A glutamine on one of the target's helices stood out at this site, serving the binder both as a hydrogen-bond partner and as a surface for nonpolar side chains. The target was biogenesis of lysosome-related organelles complex 1 subunit 7. Every structure and binding effect described here was predicted by computation, and none was measured.

Target sequence: LAAGPAGPGSARDLFAEGLLEFLRPAVRQLDSHVHAVRVNLRELCRINEDQRVALDLDPYVKKLLNARRRVVLVNNILQNAQERLRRLNHSVAKETVRRKALLDSGGAYPQGSPSK

Starting binder: SAAGEALSDETIEKMLDEIVKKNEEALEKLQEAAKAGDFAGMEEALSELIANAGEAKSIIDALLN

Predicted complex (target, then binder):
């Protein structure tokens, strides 16, 4: 069923499904890092308010820095995926304009695979 | 830090919880767009996820300062 020949719609479906399966756990990791920040939030704010000069902030700061780094990594993954989609969407739009121009110039012309 | 302007721990917890909820909604949008072959819709859902990640980073930056 999914082993059929790779037409344009089939390749798009495989790409979309693969991207979804890759992004779903990345977003779950983002949520996990957000929750870790929640856990540390109250304690960091309390320590800052108490102003225990140069005391025991290091473990909480390190956890926040790690969470920040991991959020940045997930964000990079998301942006790369979006850029790939943006390029794909641009290519589809460009081909649609080219096909319309060919039709308007008065010819039935063999088309590439339609997006269907 | 100068975050005393109403950034209580409870307010920040709500902001973080909202990020998680927005991520779930954006993932649902992404899945629906993928099933429909709607790559433009997938791009929009990714924009939402990217914005949510940026919000999370901004909150962490504020907590570190």
């Amino acid at each position: 069923l999914a082993a059929g020949p790779a037409g344009p719609g089939s390749a798009r479906d495989l790409f979309a499904e693969g991207l979804l399966e890759f992004l779903r756990p990345a977003v779950r990791q983002l949520d996990s890092h957000v929750h870790a920040v929640r856990v540390n939030l109250r304690e960091l704010c309390r320590i800052n308010e108490d102003q225990r000069v140069a005391l025991d902030l290091d473990p909480y700061v390190k956890k926040l820095l790690n969470a920040r780094r991991r959020v940045v990594l997930v964000n990079n993954i998301l942006q790369n995926a979006q850029e790939r989609l943006r390029r794909l969407n641009h290519s589809v739009a460009k081909e649609t304009v080219r096909r319309k121009a060919l039709l308007d110039s008065g010819g039935a012309y063999p088309q590439g695979s339609p997006s269907k | 830090s100068a975050a005393g302007e109403a950034l209580s721990d409870e307010t920040i917890e709500k902001m973080l919880d909202e990020i998680v909820k927005k991520n779930e909604e954006a993932l649902e949008k992404l899945q629906e767009a993928a099933k429909a072959g709607d790559f433009a819709g997938m791009e929009e859902a990714l924009s939402e996820l990217i914005a949510n990640a940026g919000e999370a980073k901004s909150i962490i930056d504020a907590l570190l300062n």

The 65-residue minibinder laid two helices along the helical target. Its first helix ran from target Arg42 and Leu41 toward Leu20 and Ala16. Its second returned past that glutamine, target Gln82, toward Arg68 and Leu64. Each round mutated the best design so far, called the parent sequence, and was compared with it.

Round 1 made I50N in the second helix, and the variant was predicted to bind far worse. Binder Ile50 had rested against target Leu78, Gln79 and Gln82, whereas the asparagine variant could not be placed reliably on the target. A small polar amide was probably a poor substitute for the hydrocarbon covering this patch. Isoleucine stayed.

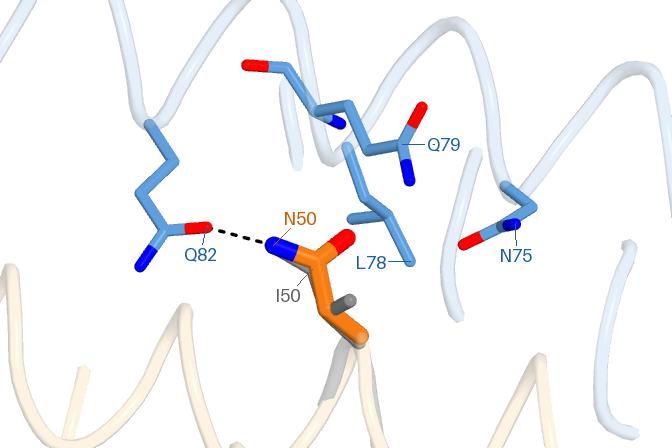
I50N near target Asn75, Leu78, Gln79 and Gln82, with the old side chain in gray, the new one in orange and target residues in blue. The close-ups each come from a single predicted structure, whose polar contacts are dashed; only those that persist from model to model count as bonds in the text.

In round 2, L63V, near the end of the second helix, scored about level with the parent sequence. Binder Leu63 had touched target Leu64, while the shorter valine met target Leu41, and binder Asn23 lost its contact with target Val27. Trading one nonpolar partner for another seemed an even exchange, and the mutation was not kept.

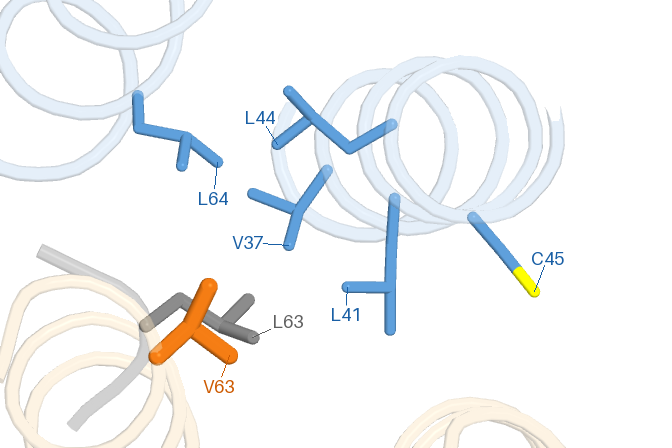
L63V with target Val37, Leu41, Leu44, Cys45 and Leu64.

Round 3 put L27K in the first helix, and the predicted effect was neutral. Lysine lay against target Val27 as leucine had, plausibly using the hydrocarbon stem of its side chain. Small shifts elsewhere included the loss of contact between binder Val20 and target Asp31. The parent sequence was unchanged.

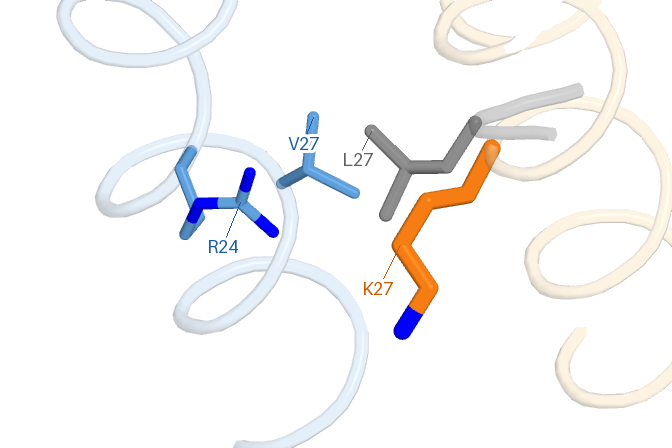
L27K beside target Arg24 and Val27.

Round 4 tried A2E in the binder's N-terminal loop, and it was predicted to improve binding. Neither alanine nor glutamate made a lasting contact with the target, so the contacts did not explain the gain. Glu2 was carried forward in the new parent sequence.

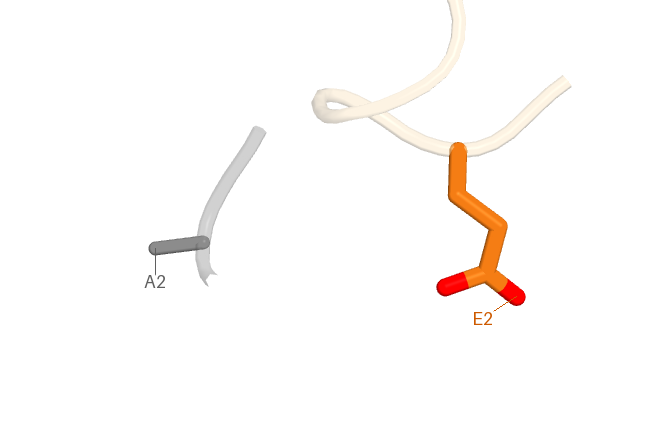
A2E with the two binders superimposed and no target residue near enough to draw.

The pair L16F/L64V, one mutation in each helix, scored far below the parent sequence in round 5. Binder Leu16 had nestled among target Val34, Val37 and Arg38, and binder Leu64 against target Leu64 and Leu65. No dependable arrangement of the complex emerged afterward. The aromatic ring may have crowded its site, or valine may have fallen short of its partners, but the effects could not be separated. Both were dropped.

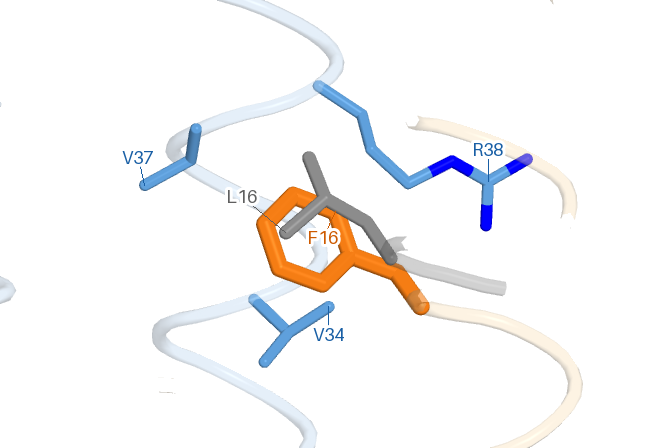
L16F among target Val34, Val37 and Arg38.

Round 6 introduced D9P/E13M early in the first helix, a combination expected to enhance affinity. Binder Asp9 had touched target Cys45, and proline reached Leu41 as well. Binder Glu13 had formed a salt bridge with target Arg42, while methionine lay along Arg38, Leu41 and Arg42. Binder Leu63 also gained contact with target Leu41. Better nonpolar cover around that leucine may have outweighed the lost salt bridge, and proline is often comfortable at the start of a helix. Neither mutation could be credited alone, and both entered the parent sequence.

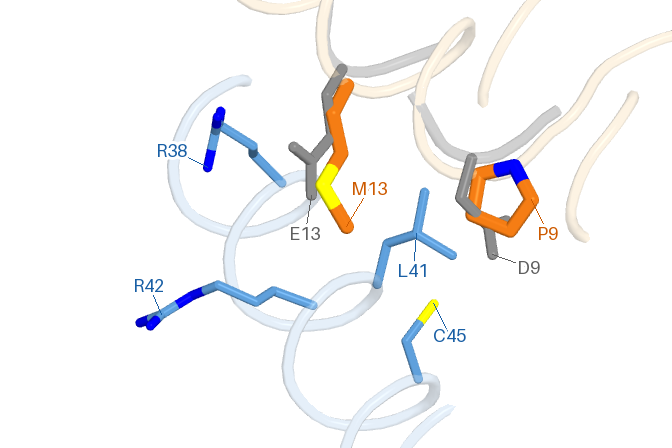
D9P/E13M alongside target Arg38, Leu41, Arg42 and Cys45.

For L16K/I19T, in the first helix in round 7, the predicted effect was strongly negative. Binder Leu16 had occupied the patch formed by target Val34, Val37 and Arg38, with binder Ile19 just grazing Val34. The variant had no trustworthy placement. Lysine would have brought a positive charge between valines and next to an arginine, while threonine generally favors helices less than isoleucine does. Together with round 5, this suggested a need for leucine at position 16, although that position was never changed alone. The pair was discarded.

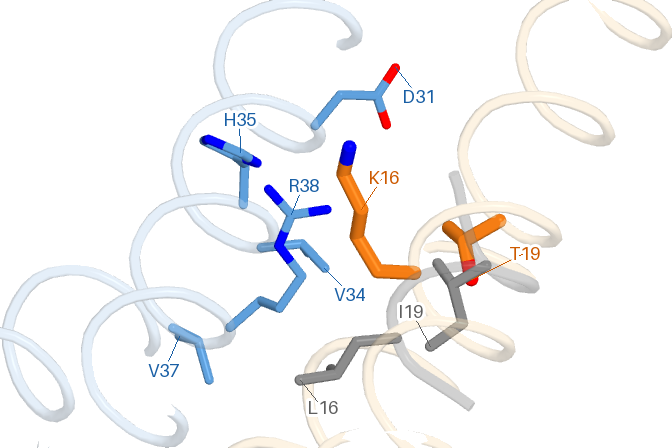
L16K/I19T facing target Asp31, Val34, His35, Val37 and Arg38.

Round 8 made Q31L, late in the first helix, and predicted binding stayed about the same. Binder Gln31 had leaned on target Leu20 and hydrogen-bonded to Arg24, and leucine retained only the Leu20 contact. Nearby contacts were both gained and lost. The hydrogen bond appeared dispensable, but the parent sequence kept glutamine.

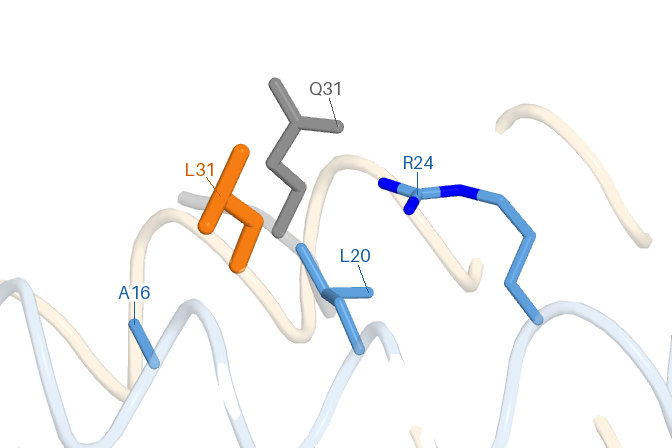
Q31L near target Ala16, Leu20 and Arg24.

A3E, in the N-terminal loop, was expected to leave affinity essentially unchanged in round 9. Neither residue engaged the target steadily. The gain from glutamate at the neighboring position was not repeated, so added negative charge did not look like a general recipe. Alanine remained.

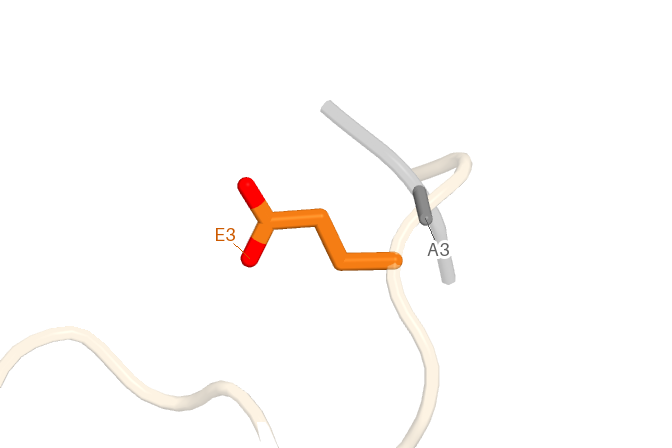
A3E, with no target residue close enough to be shown.

In round 10, G54Q in the second helix scored on a par with the parent sequence. Binder Gly54 had only skimmed target Asn75, and glutamine brushed Asn75 and Gln79 just as lightly. There seemed to be room for a side chain here but little for it to grip, and the mutation was set aside.

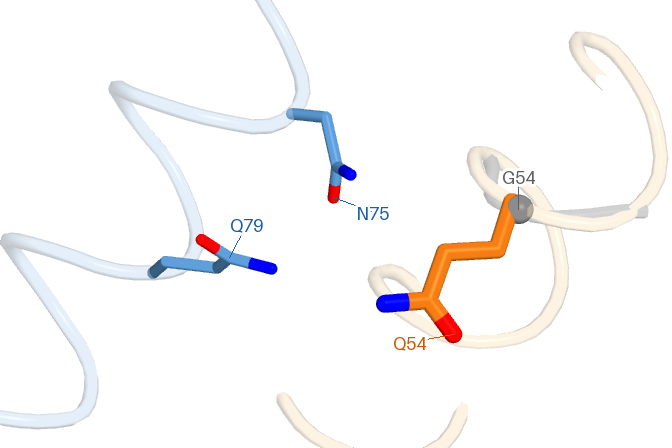
G54Q next to target Asn75 and Gln79.

Round 11 placed K57M in the second helix, and the variant was predicted to bind better. Binder Lys57 had lain against target Arg68 and Val72, holding its positive charge near that of the arginine. Methionine, similarly long but uncharged, settled against target Val71, Val72 and Asn75. Relief of charge repulsion was a likely reason for the gain. Met57 joined the parent sequence.

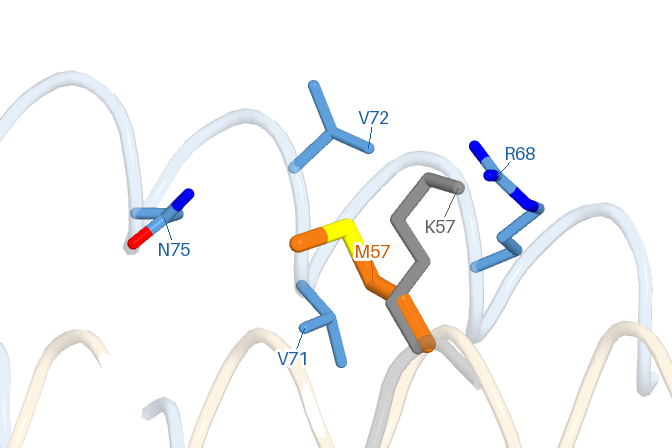
K57M with target Arg68, Val71, Val72 and Asn75.

F39L, at the start of the second helix, had no appreciable predicted effect in round 12. Binder Phe39 had touched target Arg12, Phe15, Ala16, Leu85 and Leu88, with a backbone hydrogen bond to Asn89. Leucine preserved all of this except the Ala16 contact, suggesting that an aromatic ring was not needed to span these target helices. Phenylalanine was retained.

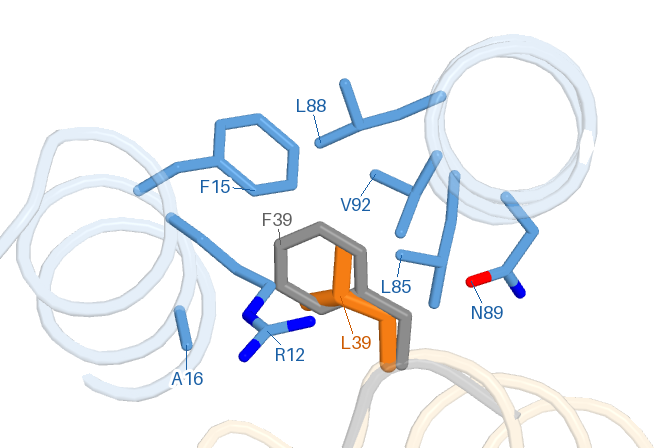
F39L amid target Arg12, Phe15, Ala16, Leu85, Leu88 and Asn89.

With Q31Y in round 13, the binder was predicted to bind about as well as before. Tyrosine gave up the hydrogen bond to target Arg24 and spread across Ala16, Glu17 and Leu20. The adjacent binder Leu30 shifted from target Leu20 and Leu23 to Leu19. The larger ring apparently redistributed the packing without a net benefit, and it was not adopted.

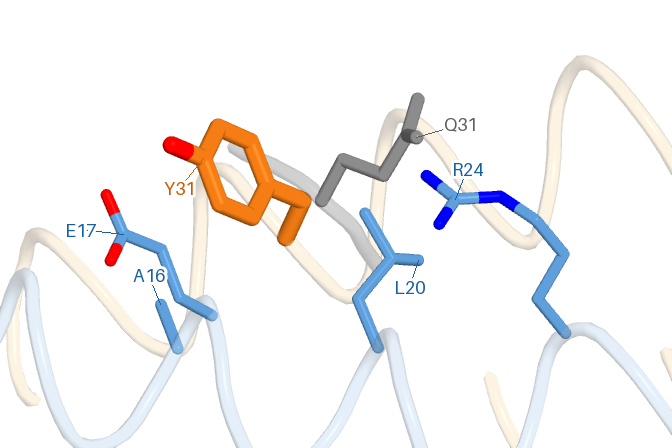
Q31Y beside target Ala16, Glu17, Leu20 and Arg24.

Round 14 tested L46I in the second helix, which scored neither clearly above nor below the parent sequence. Isoleucine kept leucine's contacts with target Leu23, Leu78 and Gln82 but missed Ala81. Binder Leu49 picked up target Leu78, while binder Phe39 lost its backbone hydrogen bond to target Asn89. The site seemed to accept either branched shape, and leucine stayed.

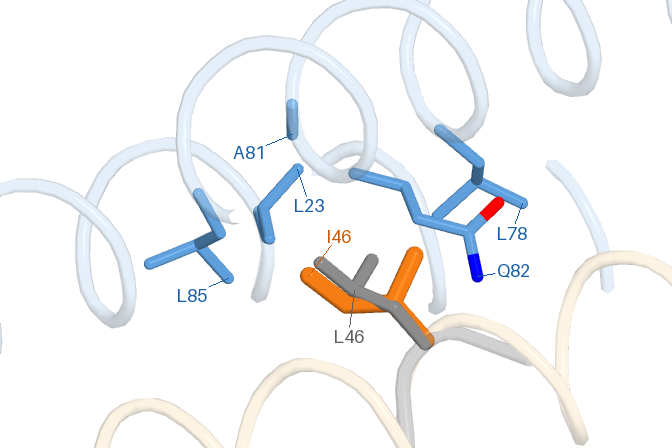
L46I among target Leu23, Leu78, Ala81, Gln82 and Leu85.

Round 15 changed both helices with L27E/A56W, which was predicted to impair binding severely. Binder Leu27 had touched target Arg24 and Val27, whereas glutamate kept only Val27 and sat near the like charge of target Asp31. Binder Ala56 had scarcely reached target Val34 and Val71, while tryptophan pressed against those and Val37, Ala67 and Arg68. Meanwhile binder Leu16 lost target Val34 and Val37, and binder Pro9 lost target Leu41. The bulky ring may have displaced the first helix, and charge repulsion may have contributed. Tolerance of lysine at position 27 did not establish tolerance of glutamate, so neither mutation could be singled out. Neither was kept.

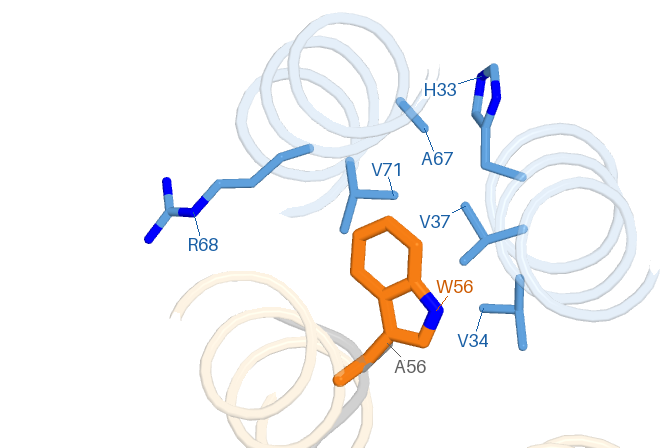
A56W with target His33, Val34, Val37, Ala67, Arg68 and Val71.

In round 16, Q31Y/L63M left expected affinity about where it was. Tyrosine again covered target Ala16, Glu17 and Leu20 at the cost of the Arg24 hydrogen bond. At the other end of the interface, binder Met63 added target Val37 to the Leu41 and Leu64 contacts that leucine had made. Gains and losses elsewhere may have evened out this wider reach, and the parent sequence stood.

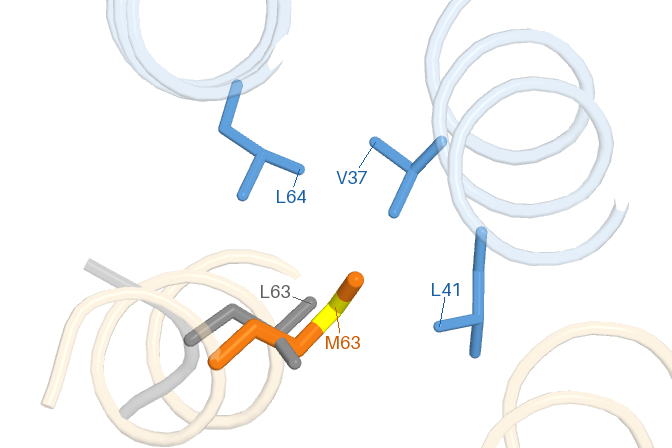
L63M near target Val37, Leu41 and Leu64.

Round 17 made M57Q in the second helix, and the predicted effect was negligible. Glutamine touched target Arg68 and Val72, where methionine had touched Val71, Val72 and Asn75. Glutamine thus had the same partners as the earlier lysine, yet matched methionine. This supported the inference that removing the positive charge had mattered more than adding nonpolar surface. Methionine remained in the parent sequence.

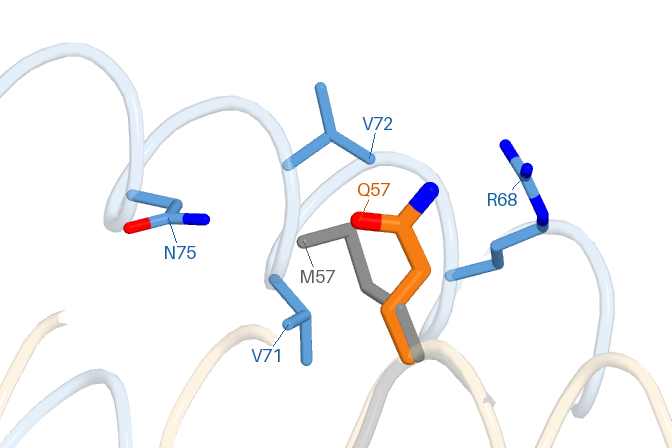
M57Q alongside target Arg68, Val71, Val72 and Asn75.

F39Y scored much like the parent sequence in round 18. Tyrosine still lay against target Ala16, Leu85 and Leu88, and it hydrogen-bonded to the backbone of Arg12. It lacked phenylalanine's packing with target Arg12 and Phe15 and the backbone bond to Asn89. The new bond may have offset those losses, and the mutation was not carried forward.

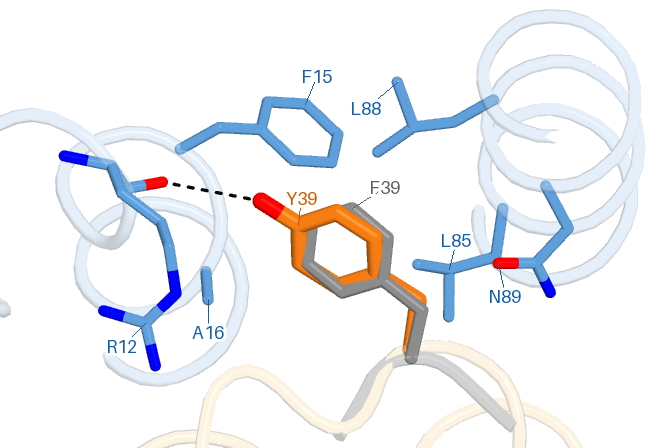
F39Y amid target Arg12, Phe15, Ala16, Leu85, Leu88 and Asn89.

The best design overall carried A2E/D9P/E13M/K57M. It was predicted to bind far better than the starting binder, and its interface was modelled with confidence.

Final binder: SEAGEALSPETIMKMLDEIVKKNEEALEKLQEAAKAGDFAGMEEALSELIANAGEAMSIIDALLN

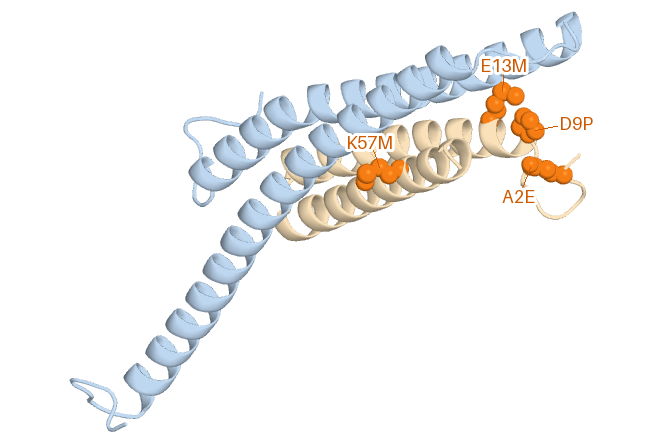
The whole final complex, with the target in pale blue, the binder in pale orange and the side chains that differ from the start as orange spheres.

The predictions favored a continuous nonpolar face built mostly from medium-sized side chains. Binder Ile50, against target Leu78, Gln79 and Gln82, had the clearest support. Binder Leu16, against target Val34, Val37 and Arg38, also looked important, though only from paired mutations. Binder Ile12, Val20 and Ile60 extended this face. Salt bridges from binder Asp17, Glu43 and Asp61 to target Arg38, Arg86 and Arg68, respectively, flanked it, but none of these six binder positions was varied.

The predictions also favored an uncharged residue, methionine or glutamine, at binder position 57 near target Arg68, and binder Pro9 with Met13 around target Leu41. Binder Glu2 was favored for no visible reason. Other binder positions allowed a choice: phenylalanine, leucine or tyrosine at 39, leucine or isoleucine at 46, leucine, valine or methionine at 63, and leucine or lysine at 27, with positions 31 and 54 similarly permissive. The changes to avoid, by these predictions, were a small polar residue at 50, the pairs that put an aromatic or charged residue at 16, and a bulky ring at 56 combined with a negative charge at 27.